Client: Which surface of the target does this binder cover?

Consultant: The target is large ribosomal subunit protein bL17 from Helicobacter acinonychis. The binder, a nanobody, lays its CDR3 loop across a helix and the neighbouring strand, while its other CDRs and framework help cradle a target loop. All structures and outcomes here are computed predictions, not measurements.

Client: Here are the sequences, numbered sequentially rather than by an antibody scheme.

Target: MRHKHGYRKLGRTSSHRKALLKNLAIALIEHNKIETGIYKAKELRSYIEKLTTVARVGDFNAHRHVFAYLQNKEATHKLVTEIAPKYAQRNGGYTRIQRTTFRIGDASTLATIEFV

Starting binder: QVQLVESGGGLVQPGGSLRLSCAASGFTSEEYIIIYMGWFRQAPGQGLEAVAAIDLRSGKTYYADSVKGRFTISRDNSKNTLYLQMNSLRAEDTAVYYCAAKTKLPSYPDVSKPYWGQGTLVTVSS

A model of the two together, with the target as the first chain:
């Protein structure tokens, strides 16, 4: 079969996942607490905690590094200057995932993730 | 900012009735789309239980089996106030009742955000 039609196999799936995680991280930074699928929340936790650890440094290189991932000036600024400084004396554990308590409709696989 | 404020709780005898109200404020249509509103309760020593909810897009209602036929969820024409009519109350209905709303965020279609009120105590006792 045409590999060109299949050129969206493993590599494109990785690009879609990266774009999804970026958008979820921006939403979490903007809203402090969000609800999404449990597996998306778990992936987001790993992603955002690594960025938060970098962001705690607070210098120009931290800003540049975080921006390279988020590609969003407002979210980068907020993470580096408002959110991450709260965790200066802490290594990891910046977020919490909980199964949603608002279980209406198709909510069985939903969870909240929030900065603690 | 965004707030849900419950009222109408209190002490009532078994077989009695109460009407709970929840006023929602601070939701802007451009930043938030409310998709569900509902009532949840927590009895002493128990987990949180969904009591009743309404899907604001379809109008479909949901009730816990324990309250079907006794409780009615509704909202007024303004769509900013949710009600729970509780009839034929029993001792096991004693709980803190929470109003809750779930929004979608227009810029983030895979994301929702839940909101909770402070709770109102309902005590059903002789």
């Amino acid at each position: 079969m045409r590999h060109k039609h299949g050129y969206r196999k493993l590599g494109r799936t990785s690009s879609h996942r990266k774009a999804l995680l970026k958008n979820l991280a921006i939403a979490l930074i903007e809203h402090n607490k969000i609800e999404t699928g449990i597996y998306k929340a778990k992936e987001l936790r790993s992603y955002i905690e690594k960025l938060t650890t970098v962001a705690r440094v607070g210098d120009f290189n931290a800003h540049r590094h975080v921006f390279a991932y988020l590609q969003n000036k407002e979210a980068t600024h907020k993470l580096v200057t408002e959110i991450a400084p709260k965790y200066a004396q802490r290594n990891g554990g910046y977020t919490r995932i909980q199964r949603t308590t608002f279980r209406i409709g198709d909510a069985s696989t939903l969870a909240t993730i929030e900065f603690v | 900012q965004v707030q849900l404020v419950e009222s109408g709780g209190g002490l009532v005898q078994p077989g009695g009735s109460l009407r709970l109200s929840c006023a929602a404020s601070g939701f802007t249509s451009e930043e938030y789309i409310i998709i569900y509103m509902g009532w949840f309760r927590q009895a002493p020593g128990q987990g949180l239980e969904a009591v009743a909810a309404i899907d604001l897009r379809s109008g479909k209602t949901y009730y816990a089996d324990s309250v079907k036929g006794r409780f009615t969820i509704s909202r007024d024409n303004s769509k900013n106030t949710l009600y729970l009519q509780m009839n034929s109350l029993r001792a096991e209905d004693t709980a803190v009742y929470y109003c809750a709303a779930k929004t979608k965020l227009p810029s983030y279609p895979d994301v929702s955000k839940p909101y909770w009120g402070q709770g109102t105590l309902v005590t059903v006792s002789s």

The first candidate gives the binder Lys102→Arg, Ser112→Tyr and Lys113→Leu. What happens?

Consultant: Predicted affinity falls sharply. Originally, these CDR3 residues make polar contacts: Lys102 with target Glu35 and Phe102, Ser112 with target Glu35, and Lys113 with target His31. The candidate has no reliable pose to explain the loss, and the start remains the running best.

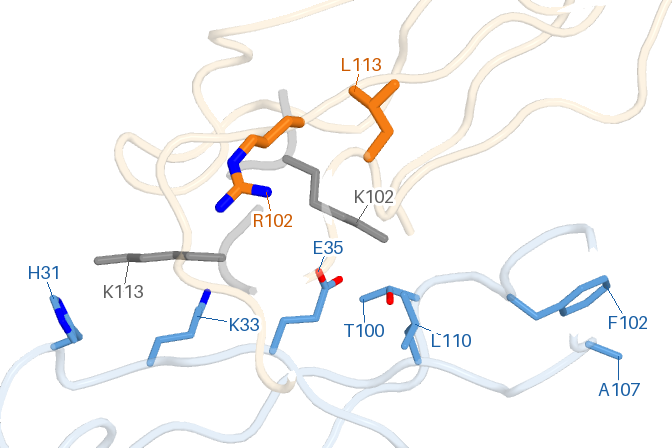
Lys102→Arg and Lys113→Leu near target His31, Glu35 and Phe102, with old side chains gray, new ones orange and target residues blue. Each close-up shows one of several predicted models, with close polar atoms joined by dashes; the text follows the consensus of the predictions, so the two can differ.

Client: What about Tyr32→Val, Ser112→Tyr and Lys113→Ile?

Consultant: Predicted affinity holds about level. Tyr112 keeps the backbone pairing with target Glu35 but loses serine's side-chain hydrogen bond. Ile113 gives up a hydrogen bond to target His31 while lying against it and target Ile34, perhaps an even trade. Position 32 hardly participates.

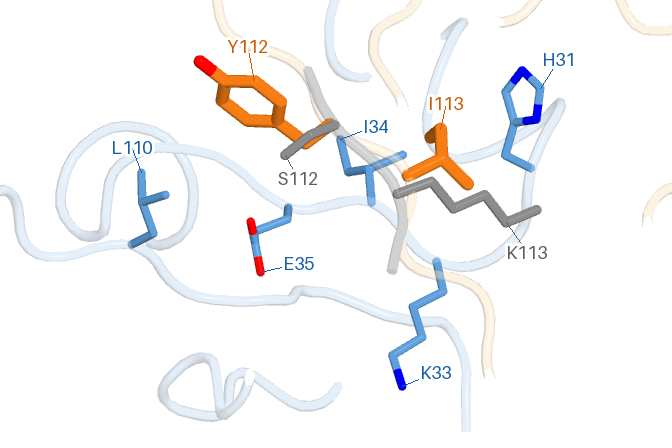
Lys113→Ile and Ser112→Tyr beside target His31, Ile34 and Glu35.

Client: And Glu30→Ser, Tyr32→Val and Ser112→Tyr?

Consultant: Predicted affinity falls. Neither new CDR1 residue holds the target. Tyr112 rests against target Glu35 without serine's side-chain bond, binder Lys113 loses its hydrogen bond, and binder Tyr62 leaves target Ile104. Those losses may add up.

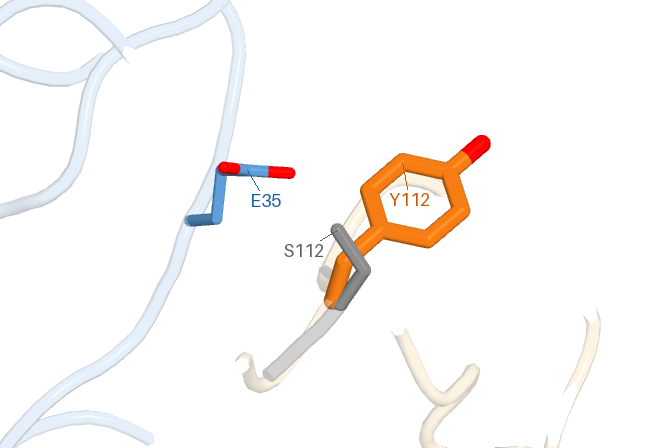
Ser112→Tyr beside target Glu35.

Client: How do Ala100→Ile, Lys102→Met and Val111→His fare?

Consultant: They bring a large fall in predicted affinity, with no dependable pose. Ala100 originally touches target Phe102, and Val111 target Ile34. Crowding there could hurt, as could removing the charge that pairs Lys102 with target Glu35.

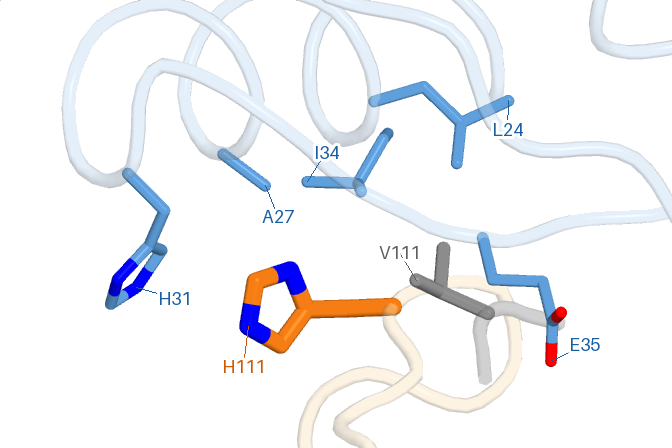
Val111→His near target Leu24, Ala27 and Ile34.

Client: What follows from Lys102→Ile with Asp110→Asn?

Consultant: Predicted affinity falls steeply, and the binder cannot be placed with confidence. Lys102 and Asp110 normally form salt bridges with target Glu35 and Lys40, respectively. Neutral replacements cannot, a plausible cause, though their shares are inseparable.

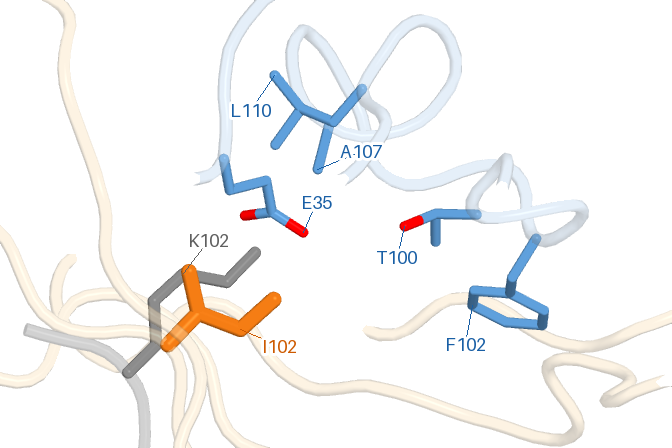
Lys102→Ile near target Glu35 and Phe102.

Client: And Tyr62→Trp with Ala101→Val?

Consultant: This pair lowers predicted affinity. Tyr62 in CDR2 leans on target Ile104, whereas the larger tryptophan finds no stable contact, suggesting a poorer fit. Position 101 only grazes target Phe102 either way.

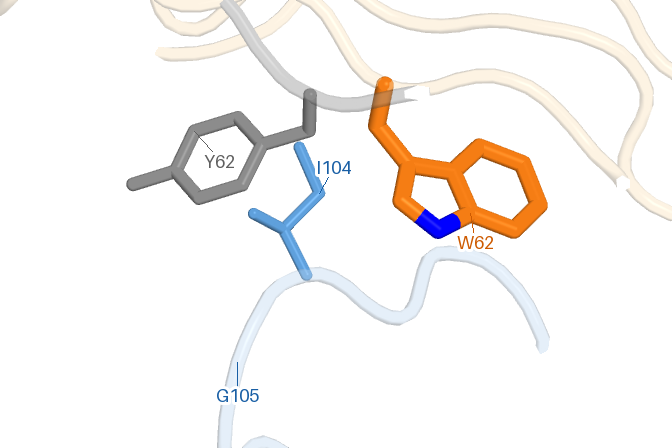
Tyr62→Trp near target Ile104 and Gly105.

Client: What do Ala100→Met and Pro114→Asn do?

Consultant: Predicted affinity falls slightly. Asn114 gains a hydrogen bond to target Glu35, but Met100 loses alanine's contact with target Phe102, and binder Tyr36 and Lys102 also let go of that residue. The new bond may partly offset this.

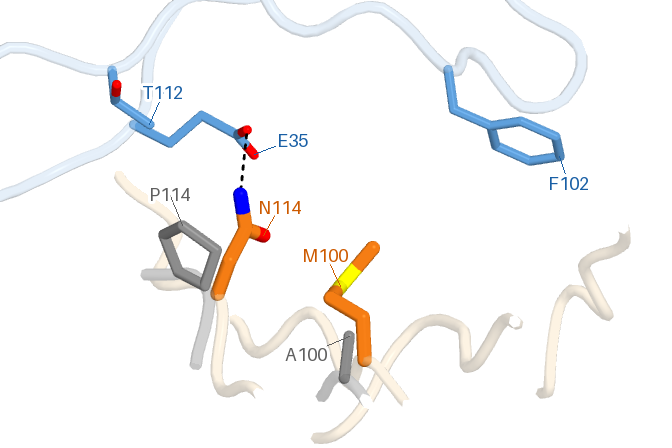
Pro114→Asn and Ala100→Met near target Glu35 and Phe102.

Client: How about Tyr108→His and Pro114→Lys?

Consultant: Predicted affinity drops a long way. Tyr108 ordinarily covers Ile26, Ala27 and Glu30 on the target helix and hydrogen-bonds to that glutamate, while Pro114 only skims the target. Smaller, more polar histidine may cover the helix poorly, but there is no trustworthy pose to check.

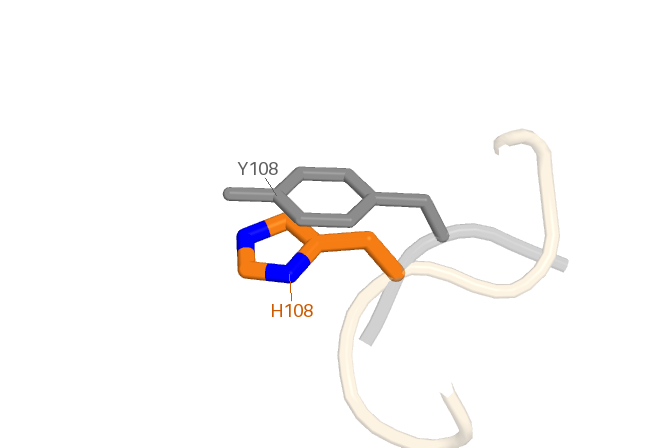
Tyr108→His, with the old binder laid onto the new pose and no target residue close enough to draw.

Client: What about Ser112→Tyr with Pro114→Thr?

Consultant: Predicted affinity rises, making this the running best. Tyr112 keeps the backbone pairing with target Glu35 and reaches target Leu110. Thr114 bonds to that glutamate through both backbone and side chain, and touches target Phe102. Threonine offers an amide hydrogen and a hydroxyl that proline lacks, which may explain why tyrosine fares better in this company.

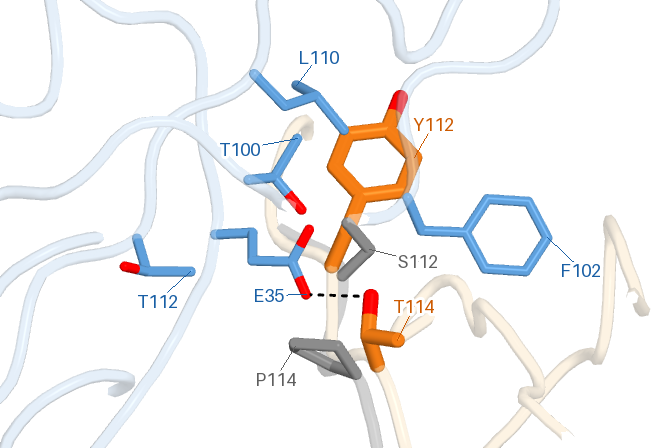
Ser112→Tyr and Pro114→Thr with target Glu35, Phe102 and Leu110.

Client: On that background, what do Lys102→Arg, Thr103→Val and Ser107→Arg give?

Consultant: A rise in predicted affinity, so all three carry forward. Arg102 preserves lysine's salt bridge and hold on target Phe102, adding a hydrogen bond to target Thr100 and contact with target Leu110. Its broader charged group may be responsible, since positions 103 and 107 make no lasting contact, but it is not tested alone.

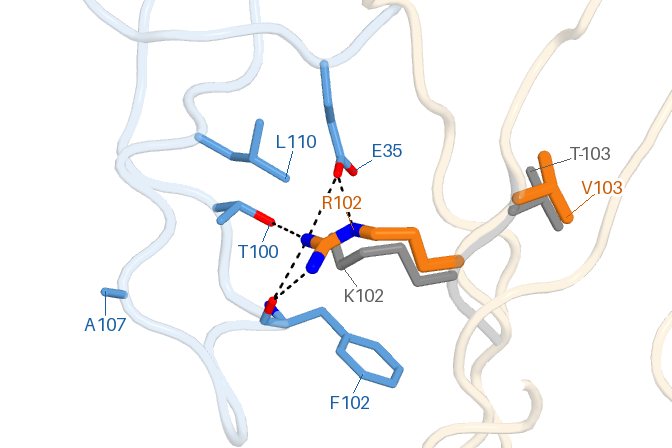
Lys102→Arg and Thr103→Val with target Glu35, Thr100, Phe102 and Leu110.

Client: And Tyr36→Thr, Arg57→Ser and Lys60→Arg?

Consultant: Predicted affinity is essentially unchanged. Thr36 in CDR1 still meets target Phe102, and CDR2 positions 57 and 60 stay unengaged. Contacts with target Gly105 and Leu110 lapse without evident cost.

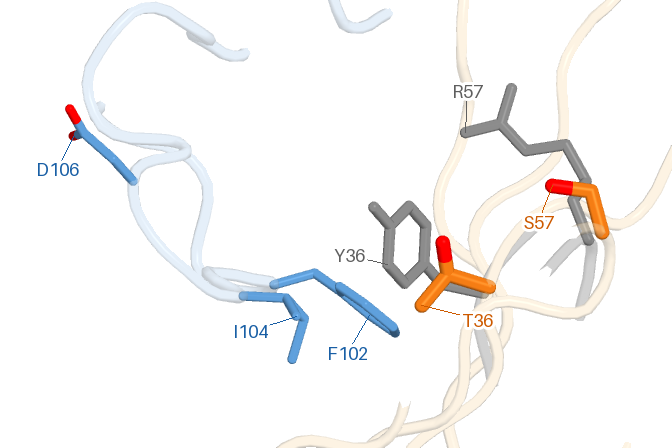
Tyr36→Thr and Arg57→Ser near target Phe102, Ile104 and Asp106.

Client: What comes of Ile35→Asp with Lys104→Gly?

Consultant: A fall in predicted affinity. Neither position engages the target before or after, so the cause looks indirect. Binder Tyr108 loses target Ile26 and binder Lys113 loses target His31, despite gains along the target loop.

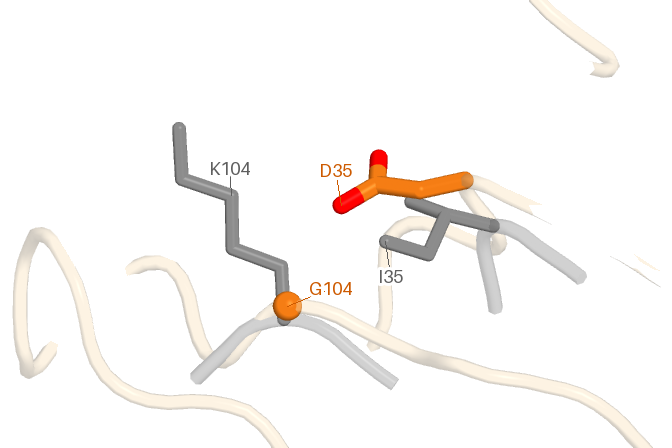
Ile35→Asp and Lys104→Gly, with no target residue near enough to show.

Client: What about just Tyr36→Thr and Lys60→Arg?

Consultant: Predicted affinity stays about where it is. Thr36 keeps tyrosine's contact with target Phe102, and Arg60 finds no partner. The outcome is the same with or without Arg57→Ser, so that substitution appears to matter little.

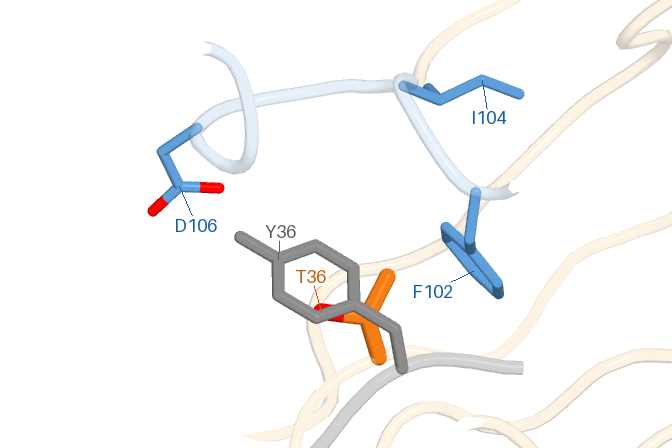
Tyr36→Thr near target Phe102 and Ile104.

Client: How do Arg102→Lys, Lys104→Gly and Lys113→Ile compare?

Consultant: Predicted affinity rises slightly, and this becomes the running best. Lys102 retains the salt bridge but gives up target Thr100 and Leu110. Ile113 touches target His31 as lysine does, and Gly104 stays free. These contacts do not explain the gain.

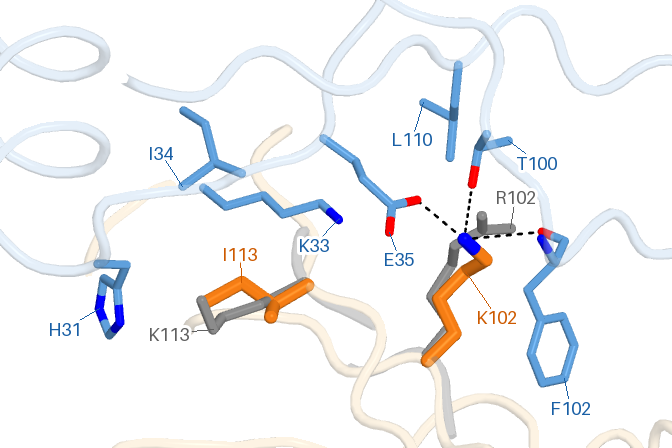
Arg102→Lys and Lys113→Ile with target His31, Glu35 and Phe102.

Client: And Tyr108→Asn, Val111→Tyr and Ile113→Phe?

Consultant: Predicted affinity falls heavily. Asn108 loses all of tyrosine's helix contacts, and binder Asp110 loses its salt bridge. Tyr111 additionally reaches target Leu24 and Phe113 stays on target His31, but their bulk apparently cannot compensate.

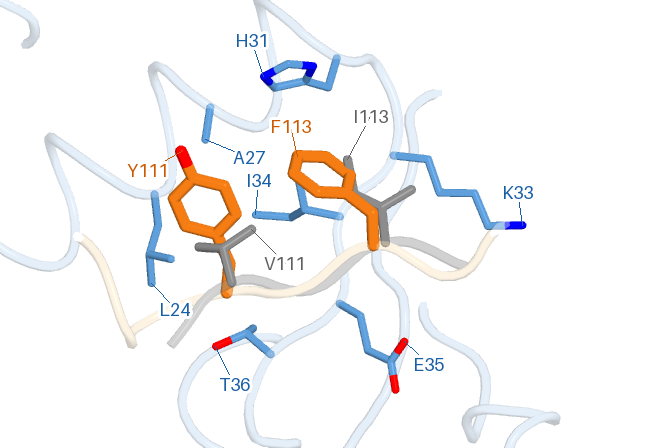
Val111→Tyr and Ile113→Phe near target Leu24, Ala27, His31 and Ile34.

Client: What happens with Ala100→Phe, Tyr112→Trp and Ile113→Lys?

Consultant: Predicted affinity goes down. Trp112 spreads further over the target strand, and Lys113 keeps target His31. Phe100 still touches target Phe102, but binder Tyr36 and Lys102 lose it, as in the methionine candidate. Bulk at position 100 probably displaces its neighbours.

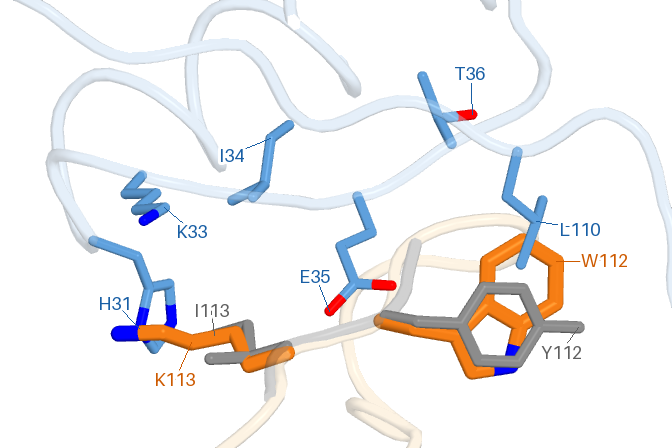
Tyr112→Trp and Ile113→Lys near target His31, Glu35, Thr36 and Leu110.

Client: What about Tyr36→Phe with Tyr108→Val?

Consultant: There is a steep fall in predicted affinity, and the pose shifts. Val108 meets only target Asn23, abandoning tyrosine's patch. Phe36 keeps target Ile104, but it and binder Phe40 and Ala100 lose target Phe102. Valine may be too short to anchor CDR3 on the helix.

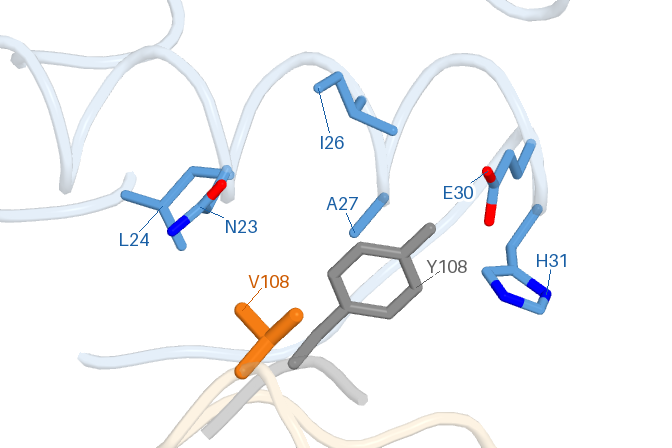
Tyr108→Val near target Asn23, Ile26, Ala27 and Glu30.

Client: And Tyr36→Ala, Arg107→Ser and Tyr108→Phe?

Consultant: Predicted affinity scarcely moves, so the running best stands. Phe108 covers the same helix patch without the hydrogen bond to target Glu30, suggesting that the ring matters more than the hydroxyl. Ser107 drops the salt bridge that Arg107 makes to that glutamate in the running best, and Ala36 still touches target Phe102 and Ile104.

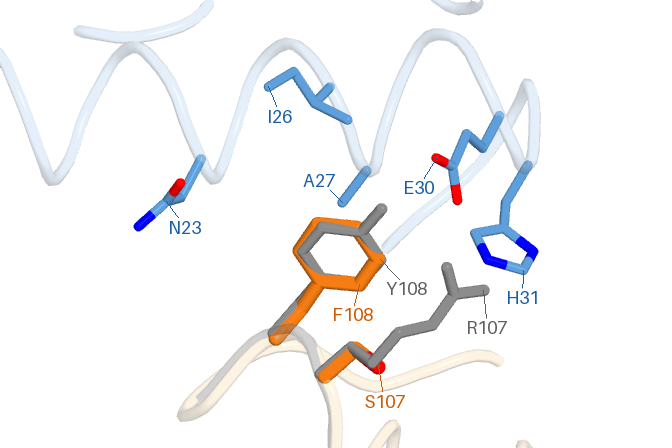
Tyr108→Phe and Arg107→Ser beside target Ile26, Ala27 and Glu30.

Client: What do Ala100→Leu, Tyr112→Lys and Ile113→Tyr do?

Consultant: Predicted affinity falls far. Leu100 loses target Phe102, as does binder Lys102, again suggesting crowding. Lys112 keeps the backbone pairing but loses target Leu110, while Tyr113 moves from target His31 to target Lys33 and Ile34.

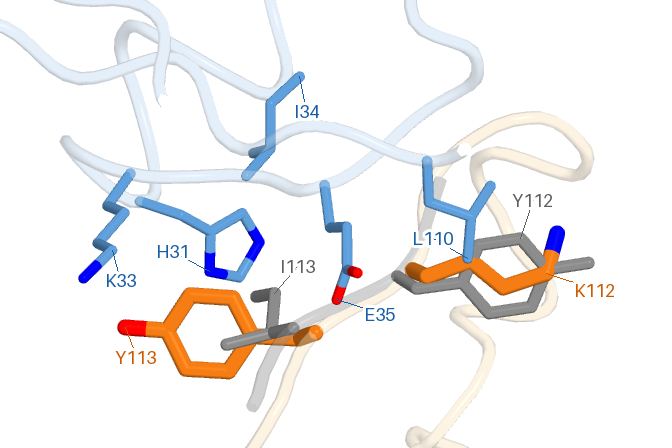
Ile113→Tyr and Tyr112→Lys near target His31, Lys33, Ile34 and Glu35.

Client: Which design is best overall?

Consultant: The one carrying Thr103→Val, Lys104→Gly, Ser107→Arg, Ser112→Tyr, Lys113→Ile and Pro114→Thr, all in CDR3, with lysine restored at 102. Its predicted affinity is far above the start's, and its interface is modelled with confidence.

Final binder: QVQLVESGGGLVQPGGSLRLSCAASGFTSEEYIIIYMGWFRQAPGQGLEAVAAIDLRSGKTYYADSVKGRFTISRDNSKNTLYLQMNSLRAEDTAVYYCAAKVGLPRYPDVYITYWGQGTLVTVSS

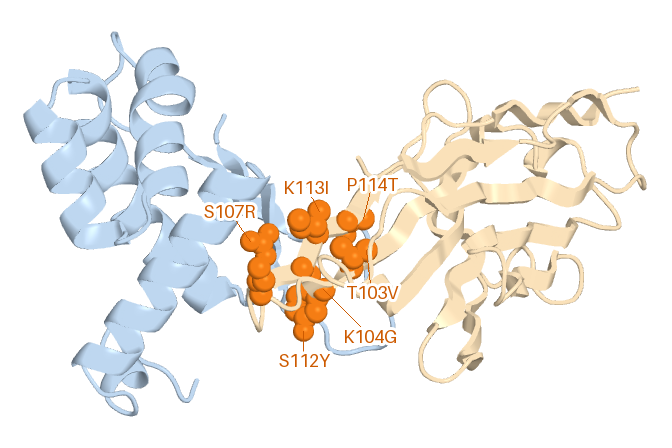
The final complex, with the target pale blue, the binder pale orange and side chains that differ from the start as orange spheres.

Client: So what does this target want from a binder?

Consultant: Substitutions come in groups, so these are inferences. Around target Glu35, the predictions favor lysine or arginine at binder position 102, backbone pairing at 112, and threonine's hydrogen bonds at 114, combined with Tyr112 reaching target Leu110. On the helix they favor tyrosine or phenylalanine at binder position 108. They also support keeping Asp110 opposite target Lys40, compact Val111 against target Ile34, and Tyr62 against target Ile104. Binder position 36 tolerates smaller side chains.

The predictions argue against enlarging Ala100 beside target Phe102, since every such candidate fares worse. They likewise disfavor removing the charge at binder position 102 or replacing the six-membered ring at 108 with something smaller.